# Editing a minibinder against an ImmA/IrrE peptidase

The target is a Clostridia metallo-endopeptidase of the ImmA/IrrE family: MYLLMAEKATQLLRKYQVKEFPIPLDVIEHILLSEGIDIQIAKYLNRAVFCDNTIYIGQALDNSCRREYLVHEAGHVYHAGNTALLDSFTMDKNEAQAQAFAAYFLMPIGVFEAHLARGETDYALGEIFGVKQELVAYRKELSKALAEGGCYNRQHIFFNYTYEQQF

The starting design is an 81-residue minibinder: GSWRELRIISELFANVKAQADANGQPSDPEELEELIVRIDRDFQRVVADSERAGTVTLAASKEAMSLLLALYEALDRLINR

In silico complex, binder last:
């Protein structure tokens, strides 16, 4: 359920007062630049790679992949993992934390669950948040884990946009 | 530089190198074949130097990334010929 990643994602969404979903790519890029993370186009790359302070990302990615890959790589700034170790368990843990950060940032706690409660399909949720259905399925697993762990009484992980701006 | 970054870059490099090898043809320009060999040699040197030093410097990780990007460009030239 990655509560630290949920907390970091929510803190960023609040800091930059994110107002719309899907989060526009230029808003994501502005947030990353403002957080000191550079983005460089690597024409032939078919993914994103974080190296030092820079995300290298392919030019030909569709918008959903581009959104997911940028935020995933940015997630490596916020996880607690040790990047000096070559241990495969440590690297897998770091990747899992970065993926959870991306899921919570792009599909925030509160906002996502409100759409889920309306019975939206994975396809519809993917369109709403501008992400692939695989990430939606993963985010639904996180929502289930949060409910089972009794985590919804933790107001600091909720993104206020859904509750405050509706009133 | 970090070992995580160098490992990820190395895994991508090996994949792209395998694709370049699979797409090579006898009719390919000698210059392109020599470039790919040089890129691979230099990449292996960066990895070996980092292992010998026990650390991944900023310069090493940037060089590894640059070599990966150059290999991707070379692969594109092979495929689009």
């Amino acid at each position: 359920m990655y509560l630290l990643m949920a907390e970091k994602a929510t803190q960023l969404l609040r800091k930059y007062q994110v107002k719309e979903f899907p989060i526009p790519l230029d808003v994501i890029e502005h947030i990353l630049l403002s957080e000191g993370i550079d983005i460089q186009i690597a024409k032939y790359l078919n993914r994103a790679v974080f190296c030092d302070n820079t995300i290298y990302i392919g030019q030909a990615l569709d918008n959903s992949c581009r959104r997911e890959y940028l935020v995933h790589e940015a997630g490596h700034v916020y996880h607690a993992g040790n990047t000096a170790l070559l241990d495969s368990f440590t690297m897998d843990k770091n990747e899992a934390q970065a993926q959870a950060f991306a899921a919570y940032f792009l599909m925030p706690i509160g906002v996502f669950e409100a759409h889920l409660a309306r019975g939206e399909t994975d396809y519809a949720l993917g369109e709403i948040f501008g992400v692939k259905q695989e990430l939606v399925a993963y985010r639904k697993e996180l929502s289930k884990a949060l409910a089972e762990g009794g985590c919804y009484n933790r107001q600091h992980i909720f993104f206020n946009y859904t509750y405050e701006q509706q009133f | 530089g970090s070992w995580r970054e160098l490992r990820i870059i190395s895994e991508l490099f090996a994949n792209v190198k395998a694709q370049a090898d699979a797409n090579g043809q006898p009719s390919d320009p000698e210059e392109l074949e020599e470039l790919i060999v040089r890129i691979d040699r230099d990449f292996q040197r960066v990895v070996a130097d980092s292992e010998r030093a026990g650390t991944v410097t900023l310069a090493a990780s940037k060089e590894a990334m640059s070599l990966l990007l150059a290999l991707y460009e070379a692969l594109d030239r092979l495929i689009n010929r």

The site combines the target's loops and strands from A42 to Y56 with a helical patch around H76 and E95. Binder helix 1 reaches both regions, while helix 3 lies against target Y44, L45, D52 and Y56.

All structures and binding outcomes here are computed, and none has been measured. Each trial edits the best design so far, called the parent sequence.

## 1. I9R

Does I9R improve the binder's affinity for the target? No, predicted affinity drops sharply.

Binder I9, in helix 1, only grazes target V49 and C51. The arginine variant cannot be placed reliably, so its contacts are unknown, but a long, charged side chain may suit this nonpolar spot poorly.

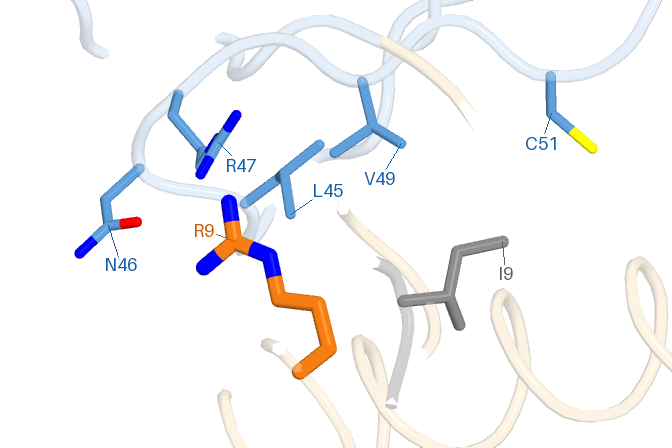
I9R laid onto the parent's pose near target V49 and C51, with the old side chain gray, the new one orange and target residues blue. In every panel, a dashed line is a polar contact in that particular model; a bond that most other predictions lack is treated as absent in the text.

## 2. R4Y

Can the R4Y variant out-bind the parent sequence? Yes, it is predicted to, by a wide margin.

In helix 1, binder R4 forms salt bridges with target E73 and E95 and a hydrogen bond to H76. Tyrosine instead rests against target H76, M91, N94 and E95, hydrogen-bonding to E95. A broad ring with a polar tip seems to fit this patch better than a flexible cation. R4Y is carried forward.

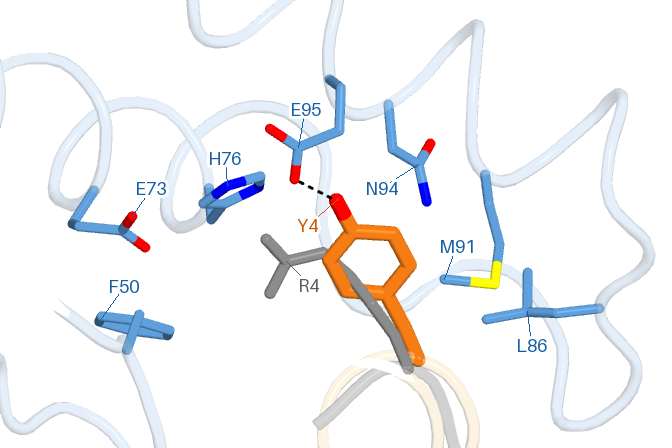
R4Y among target E73, H76, M91, N94 and E95.

## 3. E73Y

Does E73Y in the binder leave binding intact? No, it badly impairs modelled binding.

Both glutamate and tyrosine at this helix 3 position lean on target Y44, so the contacts do not explain the loss.

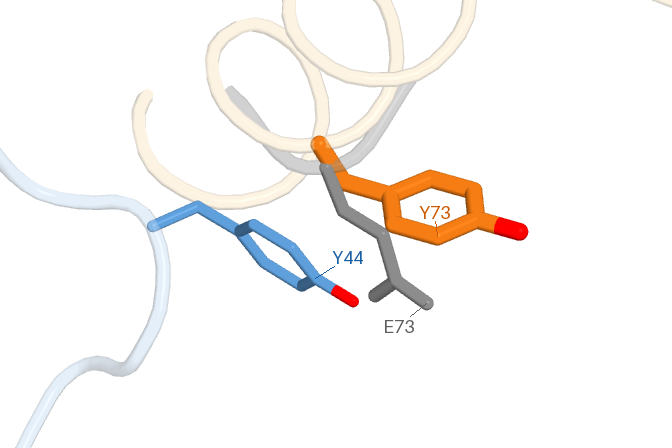
Binder edit E73Y beside target Y44.

## 4. L12F

Is L12F tolerated without loss of affinity? No, much of the predicted affinity is lost.

Binder L12, in helix 1, sits against target R47 and V49, and so does phenylalanine. The unchanged partners offer no explanation, though a rigid ring may fit less comfortably than leucine.

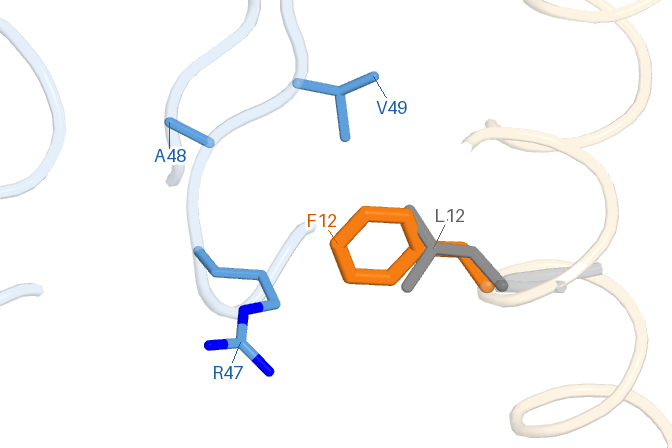
L12F beside target R47, A48 and V49.

## 5. I9F

Does I9F raise affinity for the target? No, computed affinity falls steeply.

In the parent sequence, binder I9 now touches target C51, and phenylalanine adds V49. Nearby, target D52 gains a salt bridge with binder K62 but loses hydrogen bonds from binder G1 and S61. The bulky ring may be disturbing its surroundings.

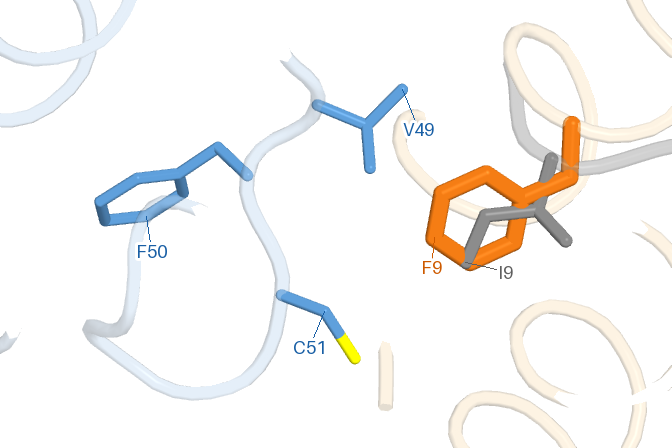
I9F near target V49, F50 and C51.

## 6. L12Q

Can the L12Q variant bind more tightly than the parent sequence? No, it is predicted to fall far short.

Glutamine keeps leucine's contacts with target R47 and V49 and adds L45, while binder Y4 loses touch with target M91 and N94. A polar amide is probably a poor substitute for leucine against the greasy L45 and V49 side chains.

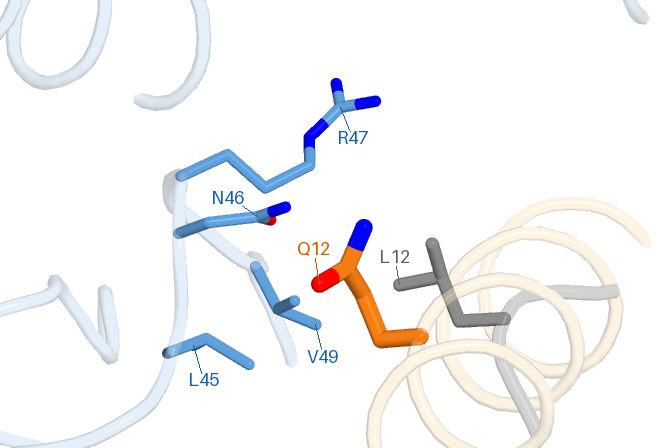
L12Q with target L45, N46, R47 and V49.

## 7. L69E

Does binding survive L69E intact? No, predicted binding is severely weakened.

Binder L69, in helix 3, nestles against target A42, L45 and Y56. Glutamate gives up the packing on L45 and Y56, touches Y44 and hydrogen-bonds to the target backbone from K43 to L45. Those bonds apparently cannot repay the lost hydrophobic contact and the cost of stripping water from a charge.

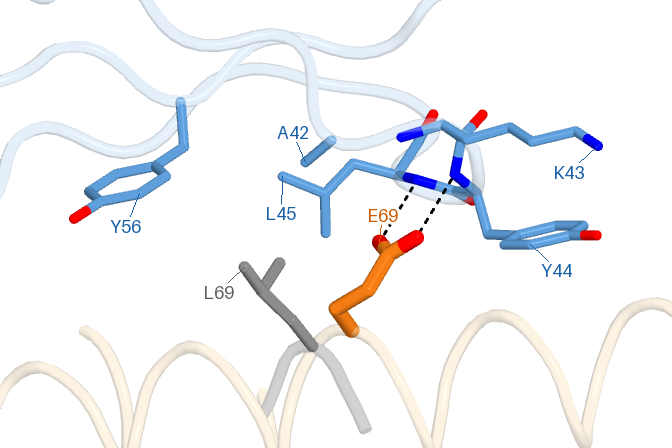
L69E among target A42, K43, Y44, L45 and Y56.

## 8. E5D

Can the binder take E5D without losing affinity? No, modelled affinity declines.

Either acid at this helix 1 position touches target C51 and hydrogen-bonds to the backbone of D52, close to its negative charge. Binder M65, however, loses contact with target C51. That loss, or aspartate's weaker preference for helices, may account for the result.

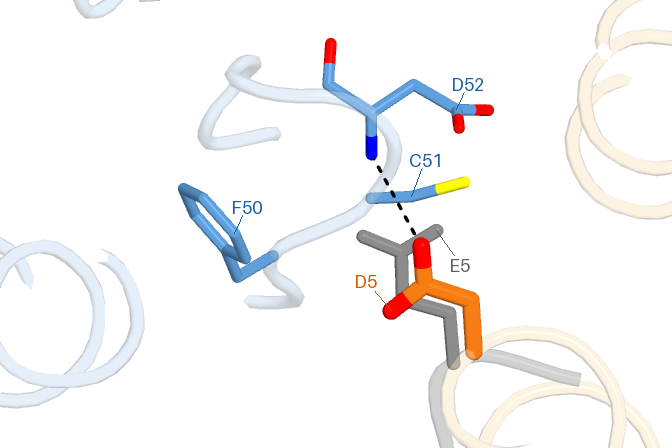
E5D beside target F50, C51 and D52.

## 9. S61G

Does S61G improve affinity? No, predicted affinity drops.

Binder S61, in helix 3, hydrogen-bonds to target D52. Glycine has no hydroxyl to offer and only brushes target C51 and D52. The missing bond is a likely cause, and glycine may also loosen the helix.

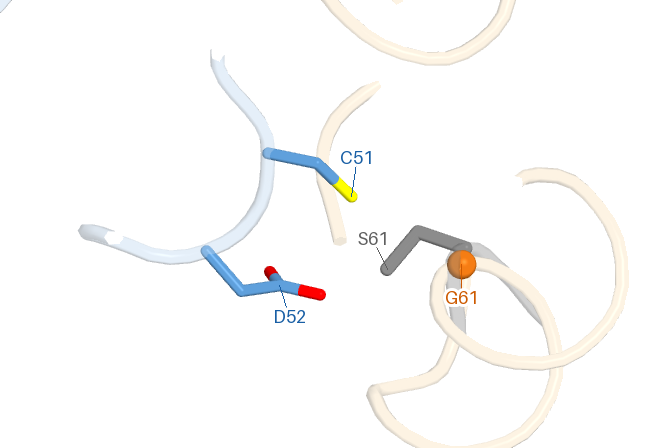
S61G near target C51 and D52.

## 10. Y72D

Can the Y72D variant out-bind the parent sequence? Yes, the prediction is that it can.

Binder Y72, in helix 3, lies on target Y44 and L45. Aspartate tucks against target A42, K43 and Y44 and hydrogen-bonds to the backbone of the last two. A short carboxylate is a good acceptor for a loop's backbone NH groups, which may explain the gain. The binder also shifts, and its E11 forms a salt bridge with target R47. Y72D joins R4Y in the parent sequence.

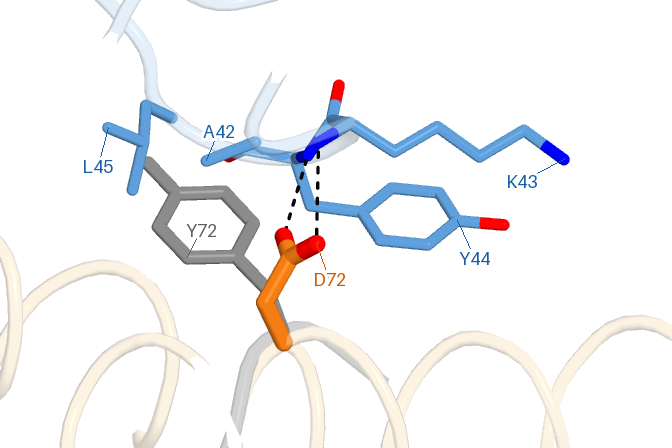
Y72D near target A42, K43, Y44 and L45, with the old binder laid onto the new pose.

## 11. L12W

Does L12W leave binding intact? No, computed binding suffers greatly.

Binder L12 now rests on target L45 and V49. Tryptophan also reaches N46 and R47, but binder M65 loses its packing against target V49, as does binder D72 against target Y44. Together with L12F and L12Q, this suggests a position that needs both leucine's size and its nonpolar character.

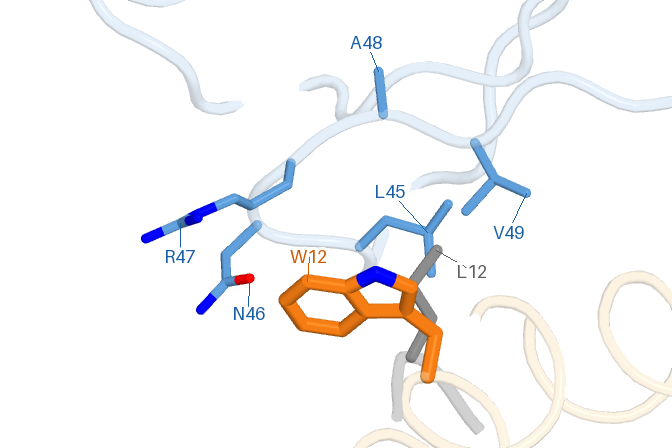
L12W alongside target L45, N46, R47 and V49.

## 12. I8P

Is I8P tolerated with no cost in affinity? No, the predicted loss is large.

Binder I8 lies against target R47 and V49, whereas proline makes no lasting contact. The binder moves, breaking its Y4 hydrogen bond to target E95 and its E11 salt bridge with target R47. Proline lacks a backbone NH and probably distorts helix 1.

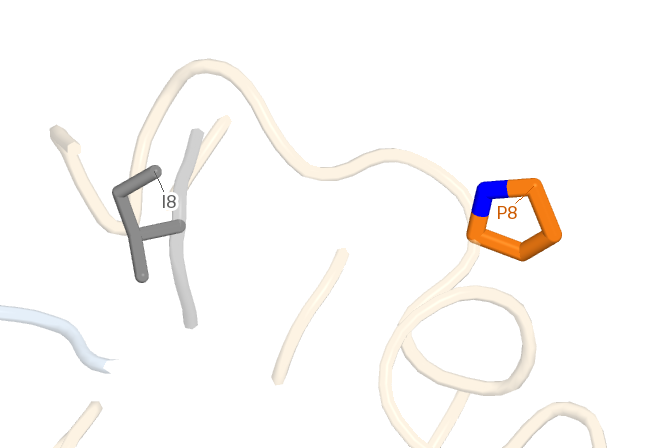
I8P with the old binder laid onto the new pose and no target residue close enough to draw.

## 13. Q19R

Does Q19R strengthen binding? No, predicted affinity holds about steady.

Binder Q19, in helix 1, hydrogen-bonds to the backbone of target Y44. Arginine packs against that residue instead, apparently an even trade. The parent sequence keeps Q19.

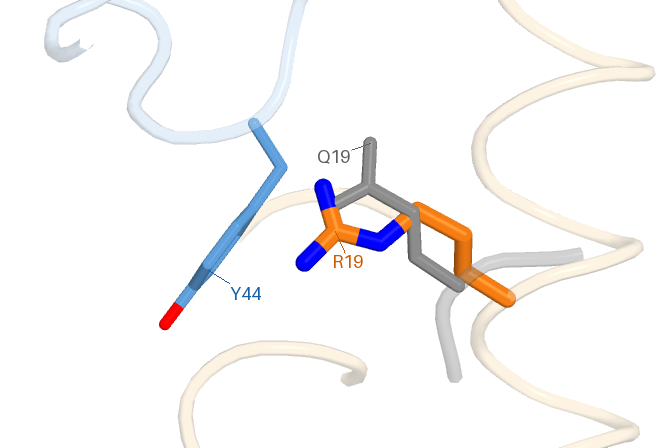
Q19R beside target Y44.

## 14. I8V

Can the I8V variant out-bind the parent sequence? No, the two roughly tie in modelled binding.

Valine, one carbon smaller, keeps contact with target V49 but lets go of R47. Binder Y4 gains hydrogen bonds to target E73 and H76, which may compensate. The edit is not kept.

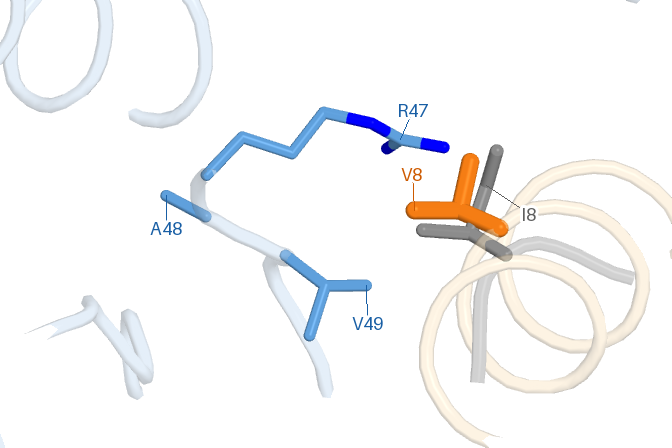
I8V near target R47, A48 and V49.

## 15. I9M

Does I9M preserve binding? Yes, predicted binding is essentially untouched.

In this parent sequence, binder I9 only skims target V49 and C51, while methionine settles against C51. Being flexible and uncharged, it may fit where phenylalanine and arginine do not, although those edits have earlier parents. I9 stays.

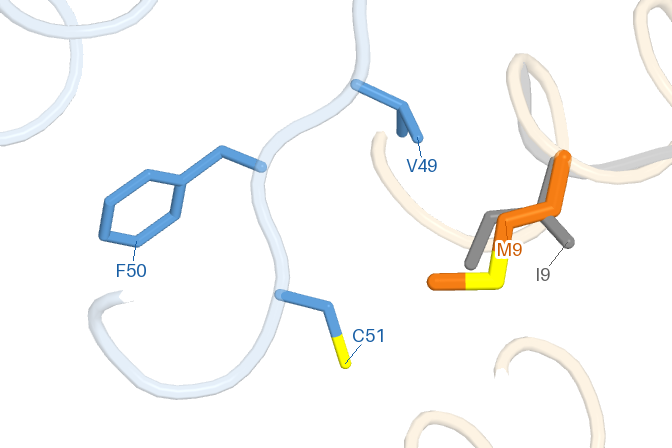
I9M beside target V49, F50 and C51.

## 16. S10T

Is S10T tolerated without loss of affinity? Yes, computed affinity is about the same.

Neither serine nor threonine at this helix 1 position keeps a contact with the target, which probably explains the indifference. The parent sequence is unchanged.

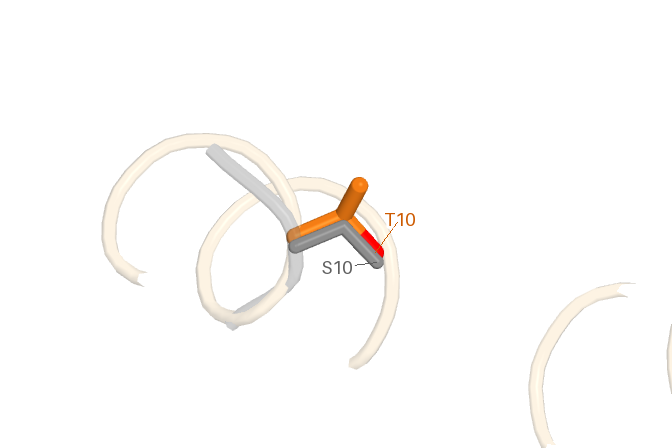
S10T, with no target residue near enough to draw.

## What this target wants from a binder

The best design carries R4Y and Y72D and is predicted to bind far better than the start, with a confidently modelled interface: GSWYELRIISELFANVKAQADANGQPSDPEELEELIVRIDRDFQRVVADSERAGTVTLAASKEAMSLLLALDEALDRLINR

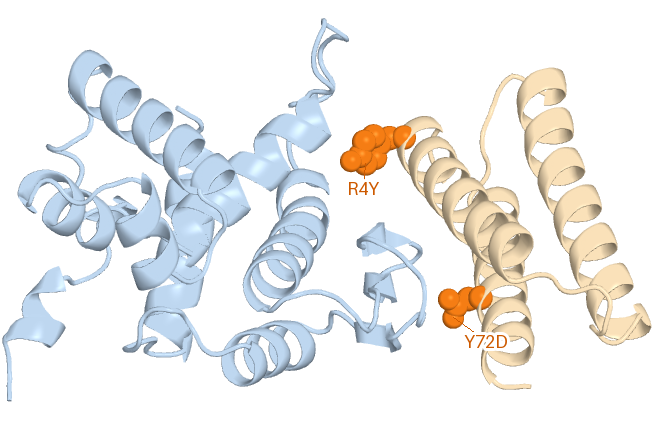
The final complex, with the target pale blue, the binder pale orange and the side chains from R4Y and Y72D as orange spheres.

The predictions favor tyrosine at binder position 4, against target H76 and E95, and aspartate at 72, bonding to the backbone of target K43 and Y44. Between them, they favor medium-sized nonpolar side chains: isoleucine or valine at 8, isoleucine or methionine at 9, and leucine at 12 and 69. With binder M65 and L68, these face target L45, V49, C51 and Y56.

In the model, binder Q19, L75 and I79 also meet target Y44, while binder E11, K62 and D76 form salt bridges with target R47, D52 and K43, respectively. No trial edits those bridges directly.

The predictions also favor keeping binder E5, S61 and E73. They argue against aromatic rings at binder positions 9 and 12, arginine at 9, glutamine at 12, glutamate at 69 and proline at 8. Where the target is nonpolar, a side chain of suitable size and chemistry appears to count for more than extra contacts.